# Side-chain replacements in a minibinder against a hydrogenase maturation protease

The starting design was a helical minibinder of 70 residues, which lay with its first and third helices against the coenzyme F420 hydrogenase maturation protease of Methanocaldococcus. All structures and binding outcomes here were predicted by computation, not measured.

Target: MNNLIKLLKGCKKLVIIGVGNELKGDDGIGVYVTKKLMNYFSENNNLNNEILKIKNLYLINAGTVPDFYTDILKEIKPTHLIIIDCALMNEPPGKVKIIKEDEIINYSLSTHTLPISFIIKYLKNFVNFDVIIIGIQPKIIDFCPMSKEVIESGDKLIETLINCIKKLNLTE

Starting design: NEYRKRVRKELKKLYRLYKGFAPHNNEKLGEILEKIEDVLEKHESDDDDFDELADAYDEIEEQIAAFYAQ

This is the structural model for those sequences.
């Protein structure tokens, strides 16, 4: 996580997309982080919960259906795309890792692994962008609330992302 | 159980999204949509436990993932 700002150098338009299943415990972490970012940057709480645009920042709550957002991503033409998802990385619960595009095959992302890699390959035919996958190691994936460890890591990630967004002047 | 209502709501959402996504001549997508309909109809009332609905939901998720793998 300490090099996220370095990977965003030169960022002119950022999309952060949260992926996961809020019904399935820690599989909801990508959506949790994205919703918290939306609340932080929202000037109005009655906005659509799926997409928030502020200047050069887009926040997308894709949930379990990231494949339905490819047209809007082609329209946005971001310079950088951050995808937040849980990832089985053989690490302690709550471990946060930056996964580069060429490393995706080395990890089992949530139940949406195939759609994410397919979506990235598809979009790369239309738009040039840098992709950053942020994976969070789950403790439990079941019909239950998120674990405390994963929530705590998500809250730290939220703070890191807010600081990066402000440093890049994306919402000014 | 609150998860029962939430799972049924999510299945209805998936049905609407995928029905609009490929309305013509996709046999695998049609099978998934039919299964969602059957599960929603079978679990319309509270006459069975949540484990059966949960298993059906997981099976539907696997079928959607398999659809994209092809």
């Amino acid at each position: 996580m300490n090099n996220l700002i370095k990977l965003l150098k030169g960022c002119k338009k950022l999309v952060i997309i949260g992926v996961g299943n809020e019904l399935k415990g820690d599989d909801g972490i990508g959506v949790y982080v994205t919703k918290k970012l939306m609340n932080y940057f929202s000037e109005n709480n009655n906005l659509n919960n799926e997409i928030l645009k502020i200047k050069n920042l887009y926040l997308i709550n894709a949930g379990t259906v990231p494949d339905f957002y490819t047209d809007i991503l082609k329209e946005i033409k971001p310079t950088h795309l951050i995808i937040i998802d849980c990832a089985l990385m053989n690490e302690p619960p709550g471990k946060v890792k930056i996964i580069k595009e060429d490393e995706i095959i080395n990890y089992s992302l949530s139940t949406h692994t195939l759609p994410i890699s397919f979506i990235i390959k598809y979009l790369k035919n239309f738009v040039n962008f840098d992709v950053i996958i942020i994976g969070i190691q789950p403790k439990i994936i079941d019909f239950c609330p998120m674990s405390k460890e994963v929530i705590e890591s998500g809250d730290k990630l939220i703070e890191t992302l807010i600081n990066c967004i402000k440093k890049l002047n994306l919402t000014e | 159980n609150e998860y029962r209502k939430r799972v049924r709501k999510e299945l209805k959402k998936l049905y609407r999204l995928y029905k609009g996504f490929a309305p013509h001549n996709n046999e695998k997508l049609g099978e998934i949509l039919e299964k969602i309909e059957d599960v929603l109809e079978k679990h319309e009332s509270d006459d069975d436990d949540f484990d059966e609905l949960a298993d059906a939901y997981d099976e539907i998720e696997e079928q959607i993932a398999a659809f994209y793998a092809q």

Binder residues Y3, V7, F50, A54 and Y57 surrounded target F143, while R6, E10 and Y57 covered target L23. Binder L17, Y18 and F21 gathered around target F68. The third helix also made polar contacts with target N21, K24 and D67.

Each variant was built on the incumbent, the best design up to that point, and compared with it.

## 1. Positions 10 and 14

The replacements were E to K at position 10 and L to F at position 14, both in the first helix. E10 had rested on target L23 and hydrogen-bonded to T64, while L14 grazed target T64 and V65. Predicted engagement with the target faded, and the starting design stayed.

K10 kept both partners and F14 hardly reached the target, so the contacts did not explain the decline.

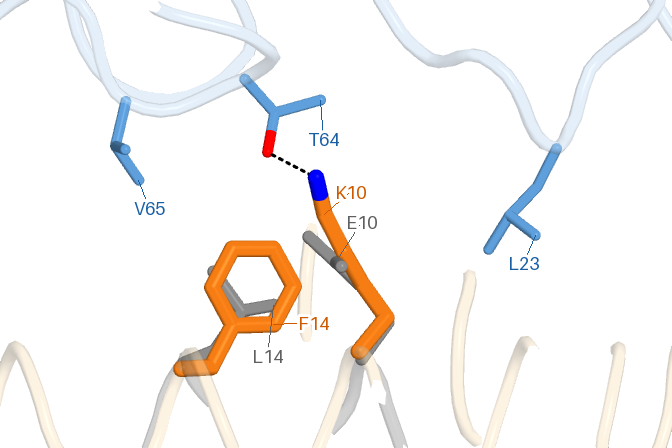
E to K at position 10 and L to F at position 14 beside target L23, T64 and V65, with old side chains gray, new ones orange and target residues blue. Here and below, any dashes link polar atoms that lie close in one sampled model; the discussion ignores those that don't recur across predictions.

## 2. Positions 3, 17 and 61

This variant combined Y to L at position 3, L to Y at position 17 and E to S at position 61. Y3 had touched target F143 and hydrogen-bonded to the C144 backbone, L17 had met target V65 and F68, and E61 had hydrogen-bonded to target N21. Modelled binding moved downward from the incumbent's.

Y17 retained the leucine's partners, but L3 and S61 gave up their positions' hydrogen bonds, a plausible cost. Binder Y18 also left target F68.

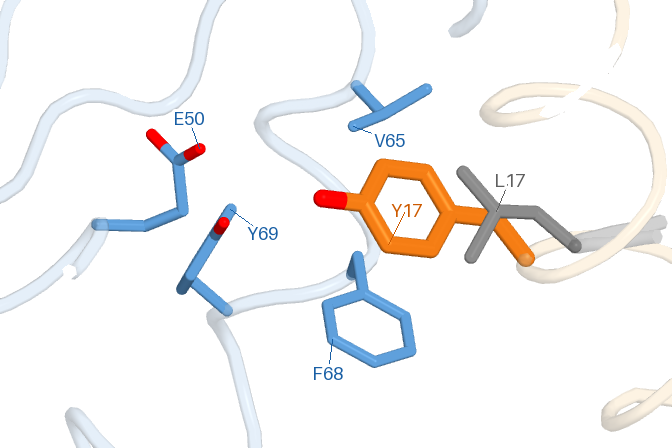
L to Y at position 17 near target V65, F68 and Y69.

## 3. Positions 10 and 68

E to D at position 10 shortened the side chain on target L23 and T64. Y to R at position 68 replaced a third-helix ring hydrogen-bonded to target D67. The binder was expected to attach about as firmly as before, and the incumbent stayed.

D10 lost the bond to target T64, while R68 formed a salt bridge with target D67. The changes may have been individually minor, or may have cancelled.

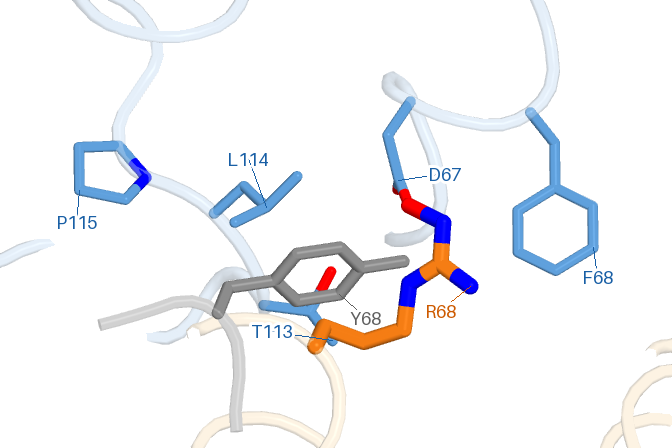
Y to R at position 68 beside target D67, L114 and P115.

## 4. Positions 21 and 57

F to M at position 21 altered a loop residue lying on target F68. Y to I at position 57 removed a ring that touched target L23 and F143 and hydrogen-bonded to N21. With these introduced, predicted binding was greatly weakened.

No reliable pose emerged. Isoleucine lacks tyrosine's reach and hydroxyl, which may have mattered, though its effect was not isolated.

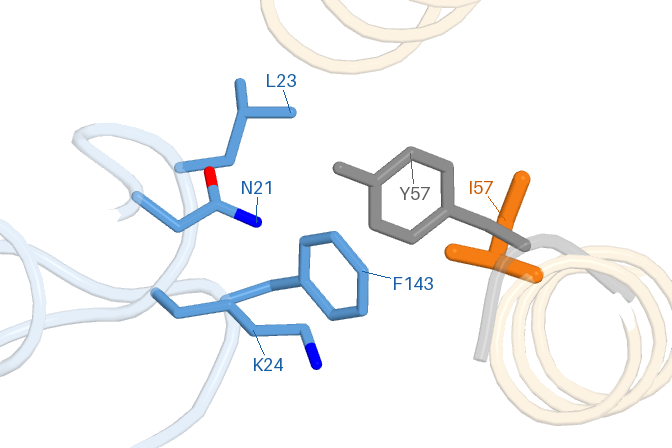
Y to I at position 57, overlaid on the earlier pose, with target N21, L23 and F143.

## 5. Positions 10, 57 and 68

The replacements were E to P at position 10, Y to L at position 57 and Y to V at position 68. The old residues had hydrogen-bonded to target T64, N21 and D67, respectively. The mutant was expected to bind far less avidly than the incumbent.

Its placement was uncertain. None of the new side chains could supply those bonds, and proline may have distorted the first helix.

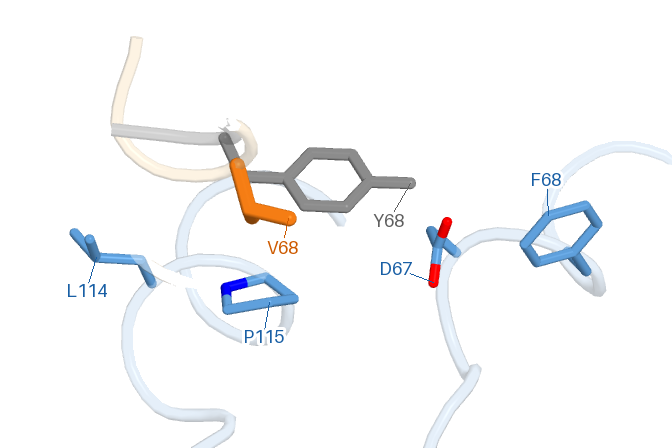
Y to V at position 68, overlaid on the earlier pose, with target D67 and P115.

## 6. Positions 10 and 54

E to M at position 10, by target L23 and T64, accompanied A to K at position 54, where alanine had sat against target F143. Computed engagement declined.

M10 and K54 still met target L23 and F143, respectively, and binder K13 gained a salt bridge to target E50. However, binder F50 lost target F143, suggesting that lysine crowded the cluster.

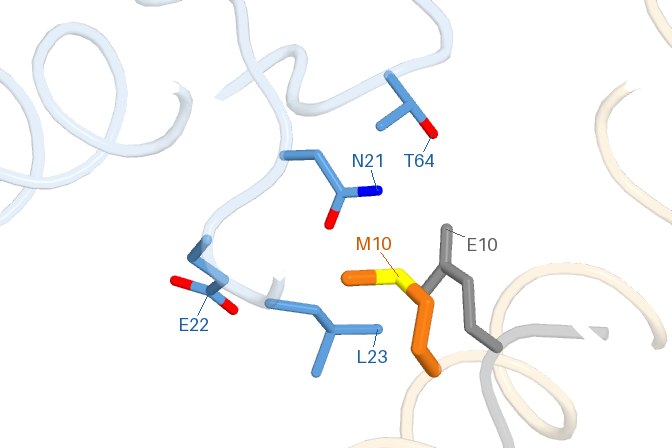
E to M at position 10 near target E22, L23 and T64.

## 7. Positions 21 and 54

F to L at position 21 and A to L at position 54 changed residues resting on target F68 and F143, respectively. Per the model, binding moved downward.

Both leucines kept those partners, but binder V7 and F50 came off target F143, and binder E10 lost its hydrogen bond. Extra bulk at position 54 again seemed to displace its neighbors.

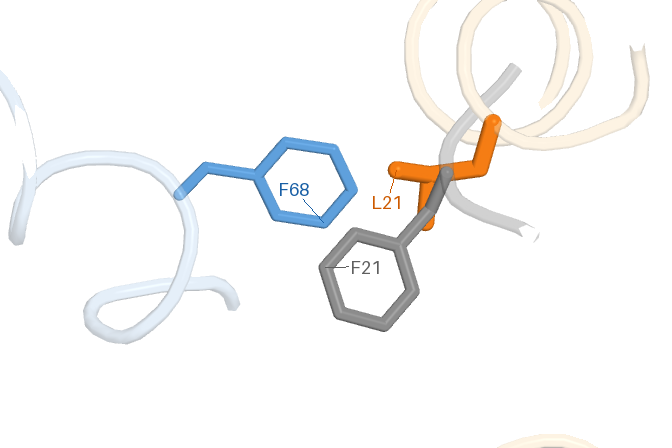
F to L at position 21 beside target F68.

## 8. Positions 31 and 68

E to A at position 31 changed a second-helix residue with no lasting target contact, and Y to Q at position 68 replaced the ring on target D67. Carrying both, the binder was predicted to attach far more firmly, and it became the incumbent.

Q68 kept a hydrogen bond to target D67, added another to the T64 backbone and touched P115. Binder A69 reached target L114. The slimmer amide, both donor and acceptor, may have seated the helix better, although A31 could have helped indirectly. The gain came despite binder E10 losing its bond to target T64 and binder E61 nearing the like-charged target D27.

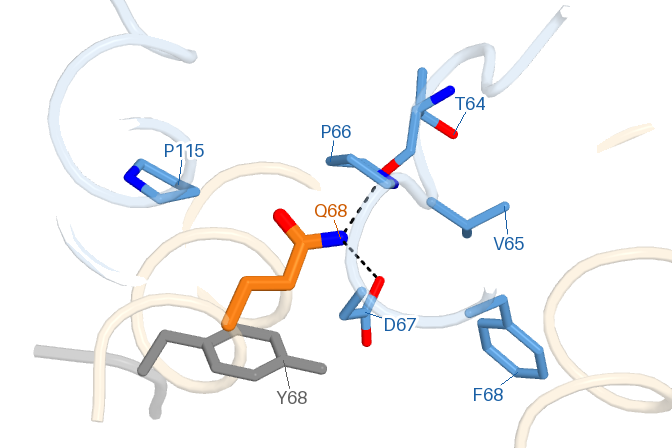
Y to Q at position 68 among target T64, D67 and P115.

## 9. Positions 7, 65 and 68

This variant carried V to I at position 7, A to M at position 65 and Q to Y at position 68. V7 had touched target F143, A65 had skimmed target T111 and P115, and Q68 had bridged target T64 and D67. Modelled binding was sharply weakened.

I7 stayed on target F143 and M65 met target T111, but Y68 lacked the backbone bond. Binder A69 left target L114, and binder Y18 lost a hydrogen bond to target D67. This supported glutamine's importance without proving it.

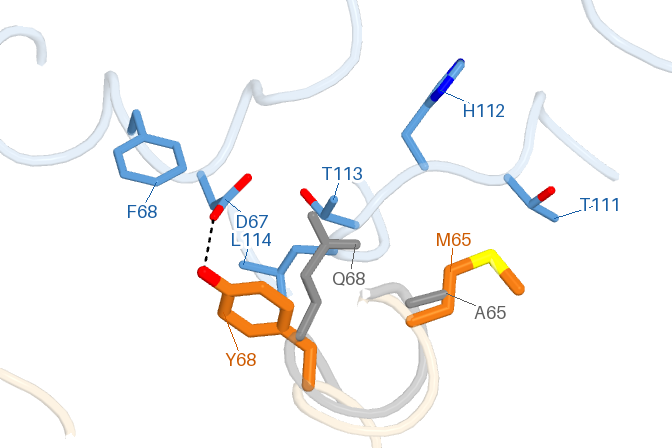
Q to Y at position 68 and A to M at position 65 near target D67, T111 and L114, with the old binder overlaid on the new pose.

## 10. Positions 10 and 17

E to S at position 10 and L to W at position 17 replaced residues lying on target L23 and F68, respectively. The mutant was expected to bind less avidly than the incumbent.

W17 covered target V65 and F68, but S10 scarcely reached target L23. Serine may have been too short to shield that hydrophobic side chain.

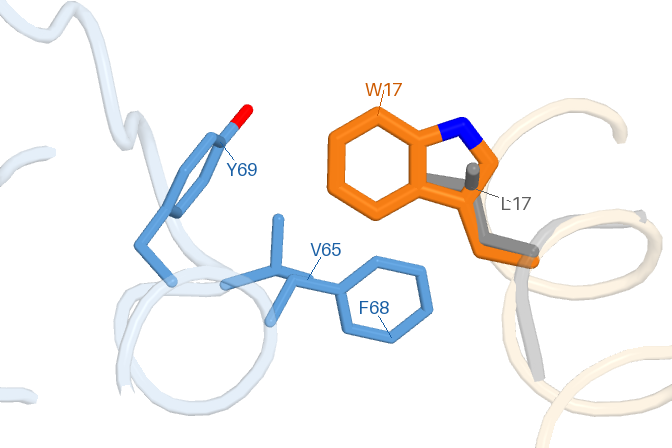
L to W at position 17 beside target V65, F68 and Y69.

## 11. Positions 10 and 50

E to Y at position 10, on target L23, came with F to Y at position 50, on target F143. Predicted engagement faded steeply.

The binder could not be placed with confidence, leaving it unclear whether bulk at position 10 or the hydroxyl at position 50 was responsible.

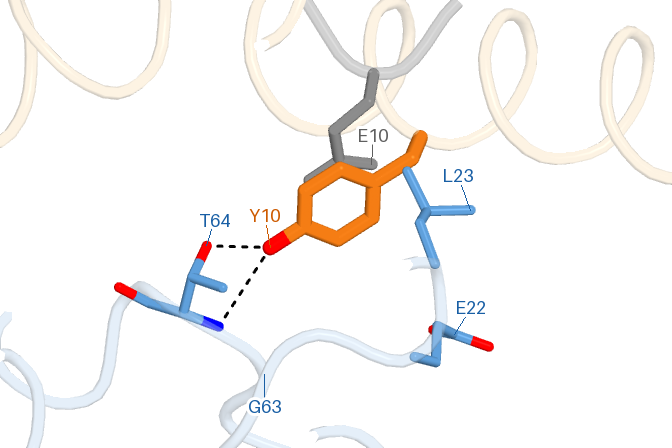
E to Y at position 10 near target E22, L23 and T64.

## 12. Positions 18, 57 and 61

The replacements were Y to N at position 18, Y to F at position 57 and E to R at position 61. Y18 had contacted target V65, D67 and F68, while Y57 and E61 had hydrogen-bonded to target N21. Computed binding dropped far below the incumbent's.

No dependable pose remained. Disturbing both partners of target N21 was one possible cause, and losing the Y18 ring another.

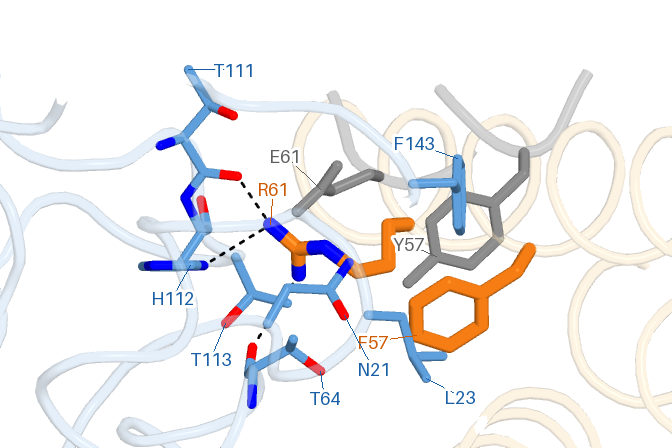
E to R at position 61 and Y to F at position 57 near target N21, T111 and F143.

## 13. Positions 15, 21 and 50

Y to L at position 15 joined F to R at position 21 and F to W at position 50. Y15 had made no persistent target contact, whereas F21 had touched target F68 and F50 target F143. The binder was predicted to attach more firmly, and all three replacements entered the incumbent.

R21 and W50 kept the same partners and L15 stayed clear, so the contacts offered no definite explanation. The broader tryptophan may have covered target F143 better.

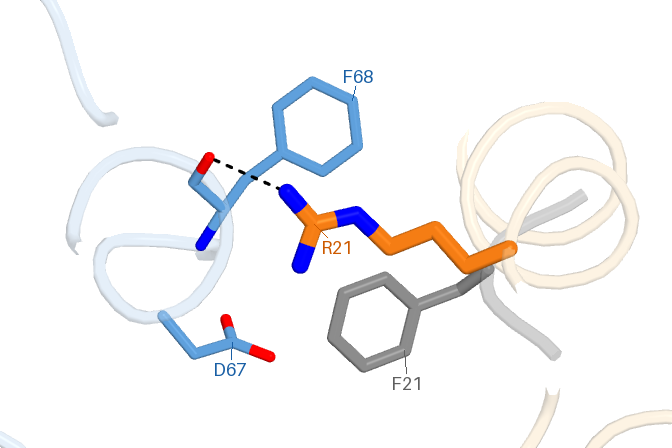
F to R at position 21 beside target D67 and F68.

## 14. Positions 7, 14 and 58

This variant combined V to M at position 7, L to F at position 14 and D to Q at position 58. V7 had met target F143, L14 had brushed target T64 and V65, and D58 had formed a salt bridge with target K24. Predicted binding was severely weakened.

The pose was unreliable. The lost charge pair, added bulk on the first helix, or both could have contributed.

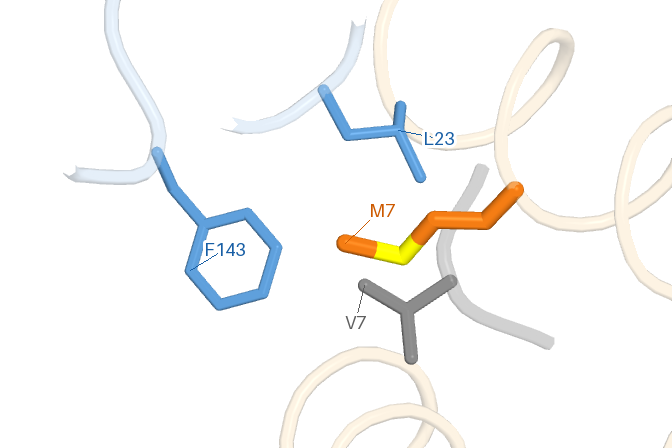
V to M at position 7 near target L23 and F143.

## 15. Positions 69 and 70

A to I at position 69 and Q to V at position 70 changed the binder's tip. A69 had rested on target L114 and P115, and Q70 had grazed target F118. The mutant was expected to bind less avidly than the incumbent.

I69 kept target L114 but traded P115 for F118, while V70 remained peripheral. A small residue at position 69 may have let the helix sit closer.

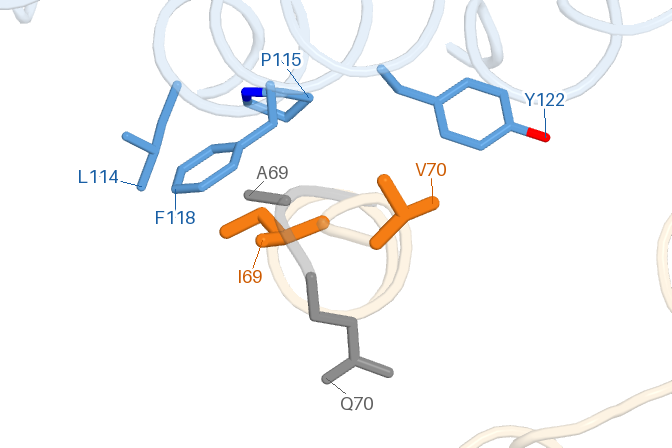
A to I at position 69 and Q to V at position 70 near target L114, P115 and F118.

## 16. Positions 3, 14 and 54

The replacements were Y to F at position 3, L to E at position 14 and A to E at position 54. Y3 had hydrogen-bonded to target C144, L14 had skimmed target T64 and V65, and A54 had touched target F143. Modelled engagement faded drastically.

No trustworthy pose resulted. Removing the hydroxyl and placing charges beside hydrophobic residues were both plausible causes.

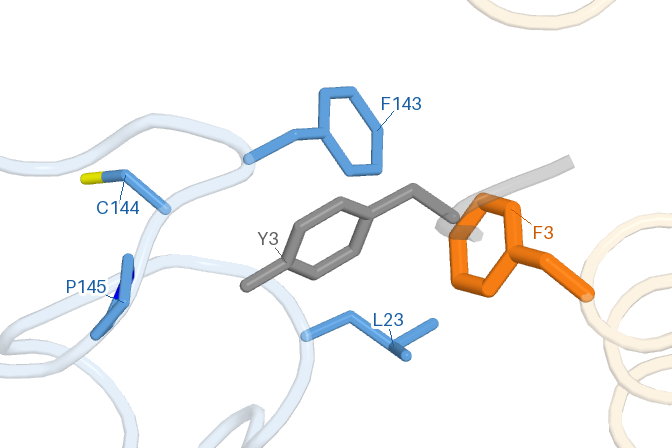
Y to F at position 3, overlaid on the earlier pose, with target F143, C144 and P145.

## The best design and what the target favored

Variant 13 was best overall, with a confidently modelled interface and far better predicted binding than the start. It carried A31 and Q68 from variant 8, plus L15, R21 and W50.

Final design: NEYRKRVRKELKKLLRLYKGRAPHNNEKLGAILEKIEDVLEKHESDDDDWDELADAYDEIEEQIAAFQAQ

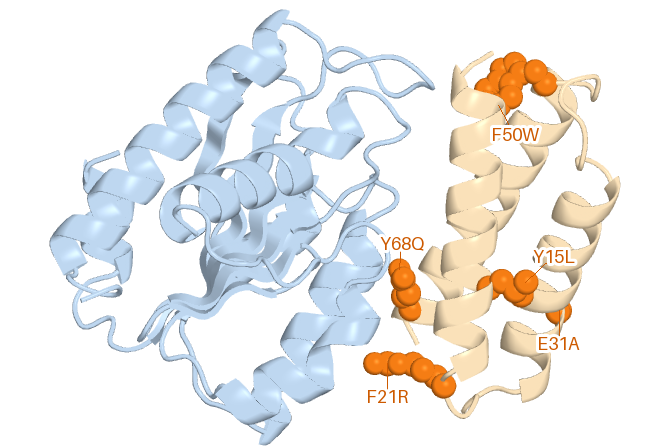
The final complex, with the target pale blue, the binder pale orange and side chains differing from the start as orange spheres.

Because replacements always came in groups, preferences at single positions remained inferences. The predictions favored enclosing target F143 with aromatic binder residues Y3, W50 and Y57 alongside compact V7 and A54. Binder R6 and an acidic residue at position 10 suited the area around target L23. Binder L17, Y18 and R21 covered target V65 and F68, with no ring required at position 21.

The favored polar contacts joined binder Y3 to the target C144 backbone, Y57 and E61 to target N21, D58 to target K24, and Q68 to target T64 and D67. Beside Q68, small A69 fitted against target L114 and P115. The predictions argued against stripping those polar groups, enlarging binder positions 7, 14, 54 or 69, or putting proline in the first helix.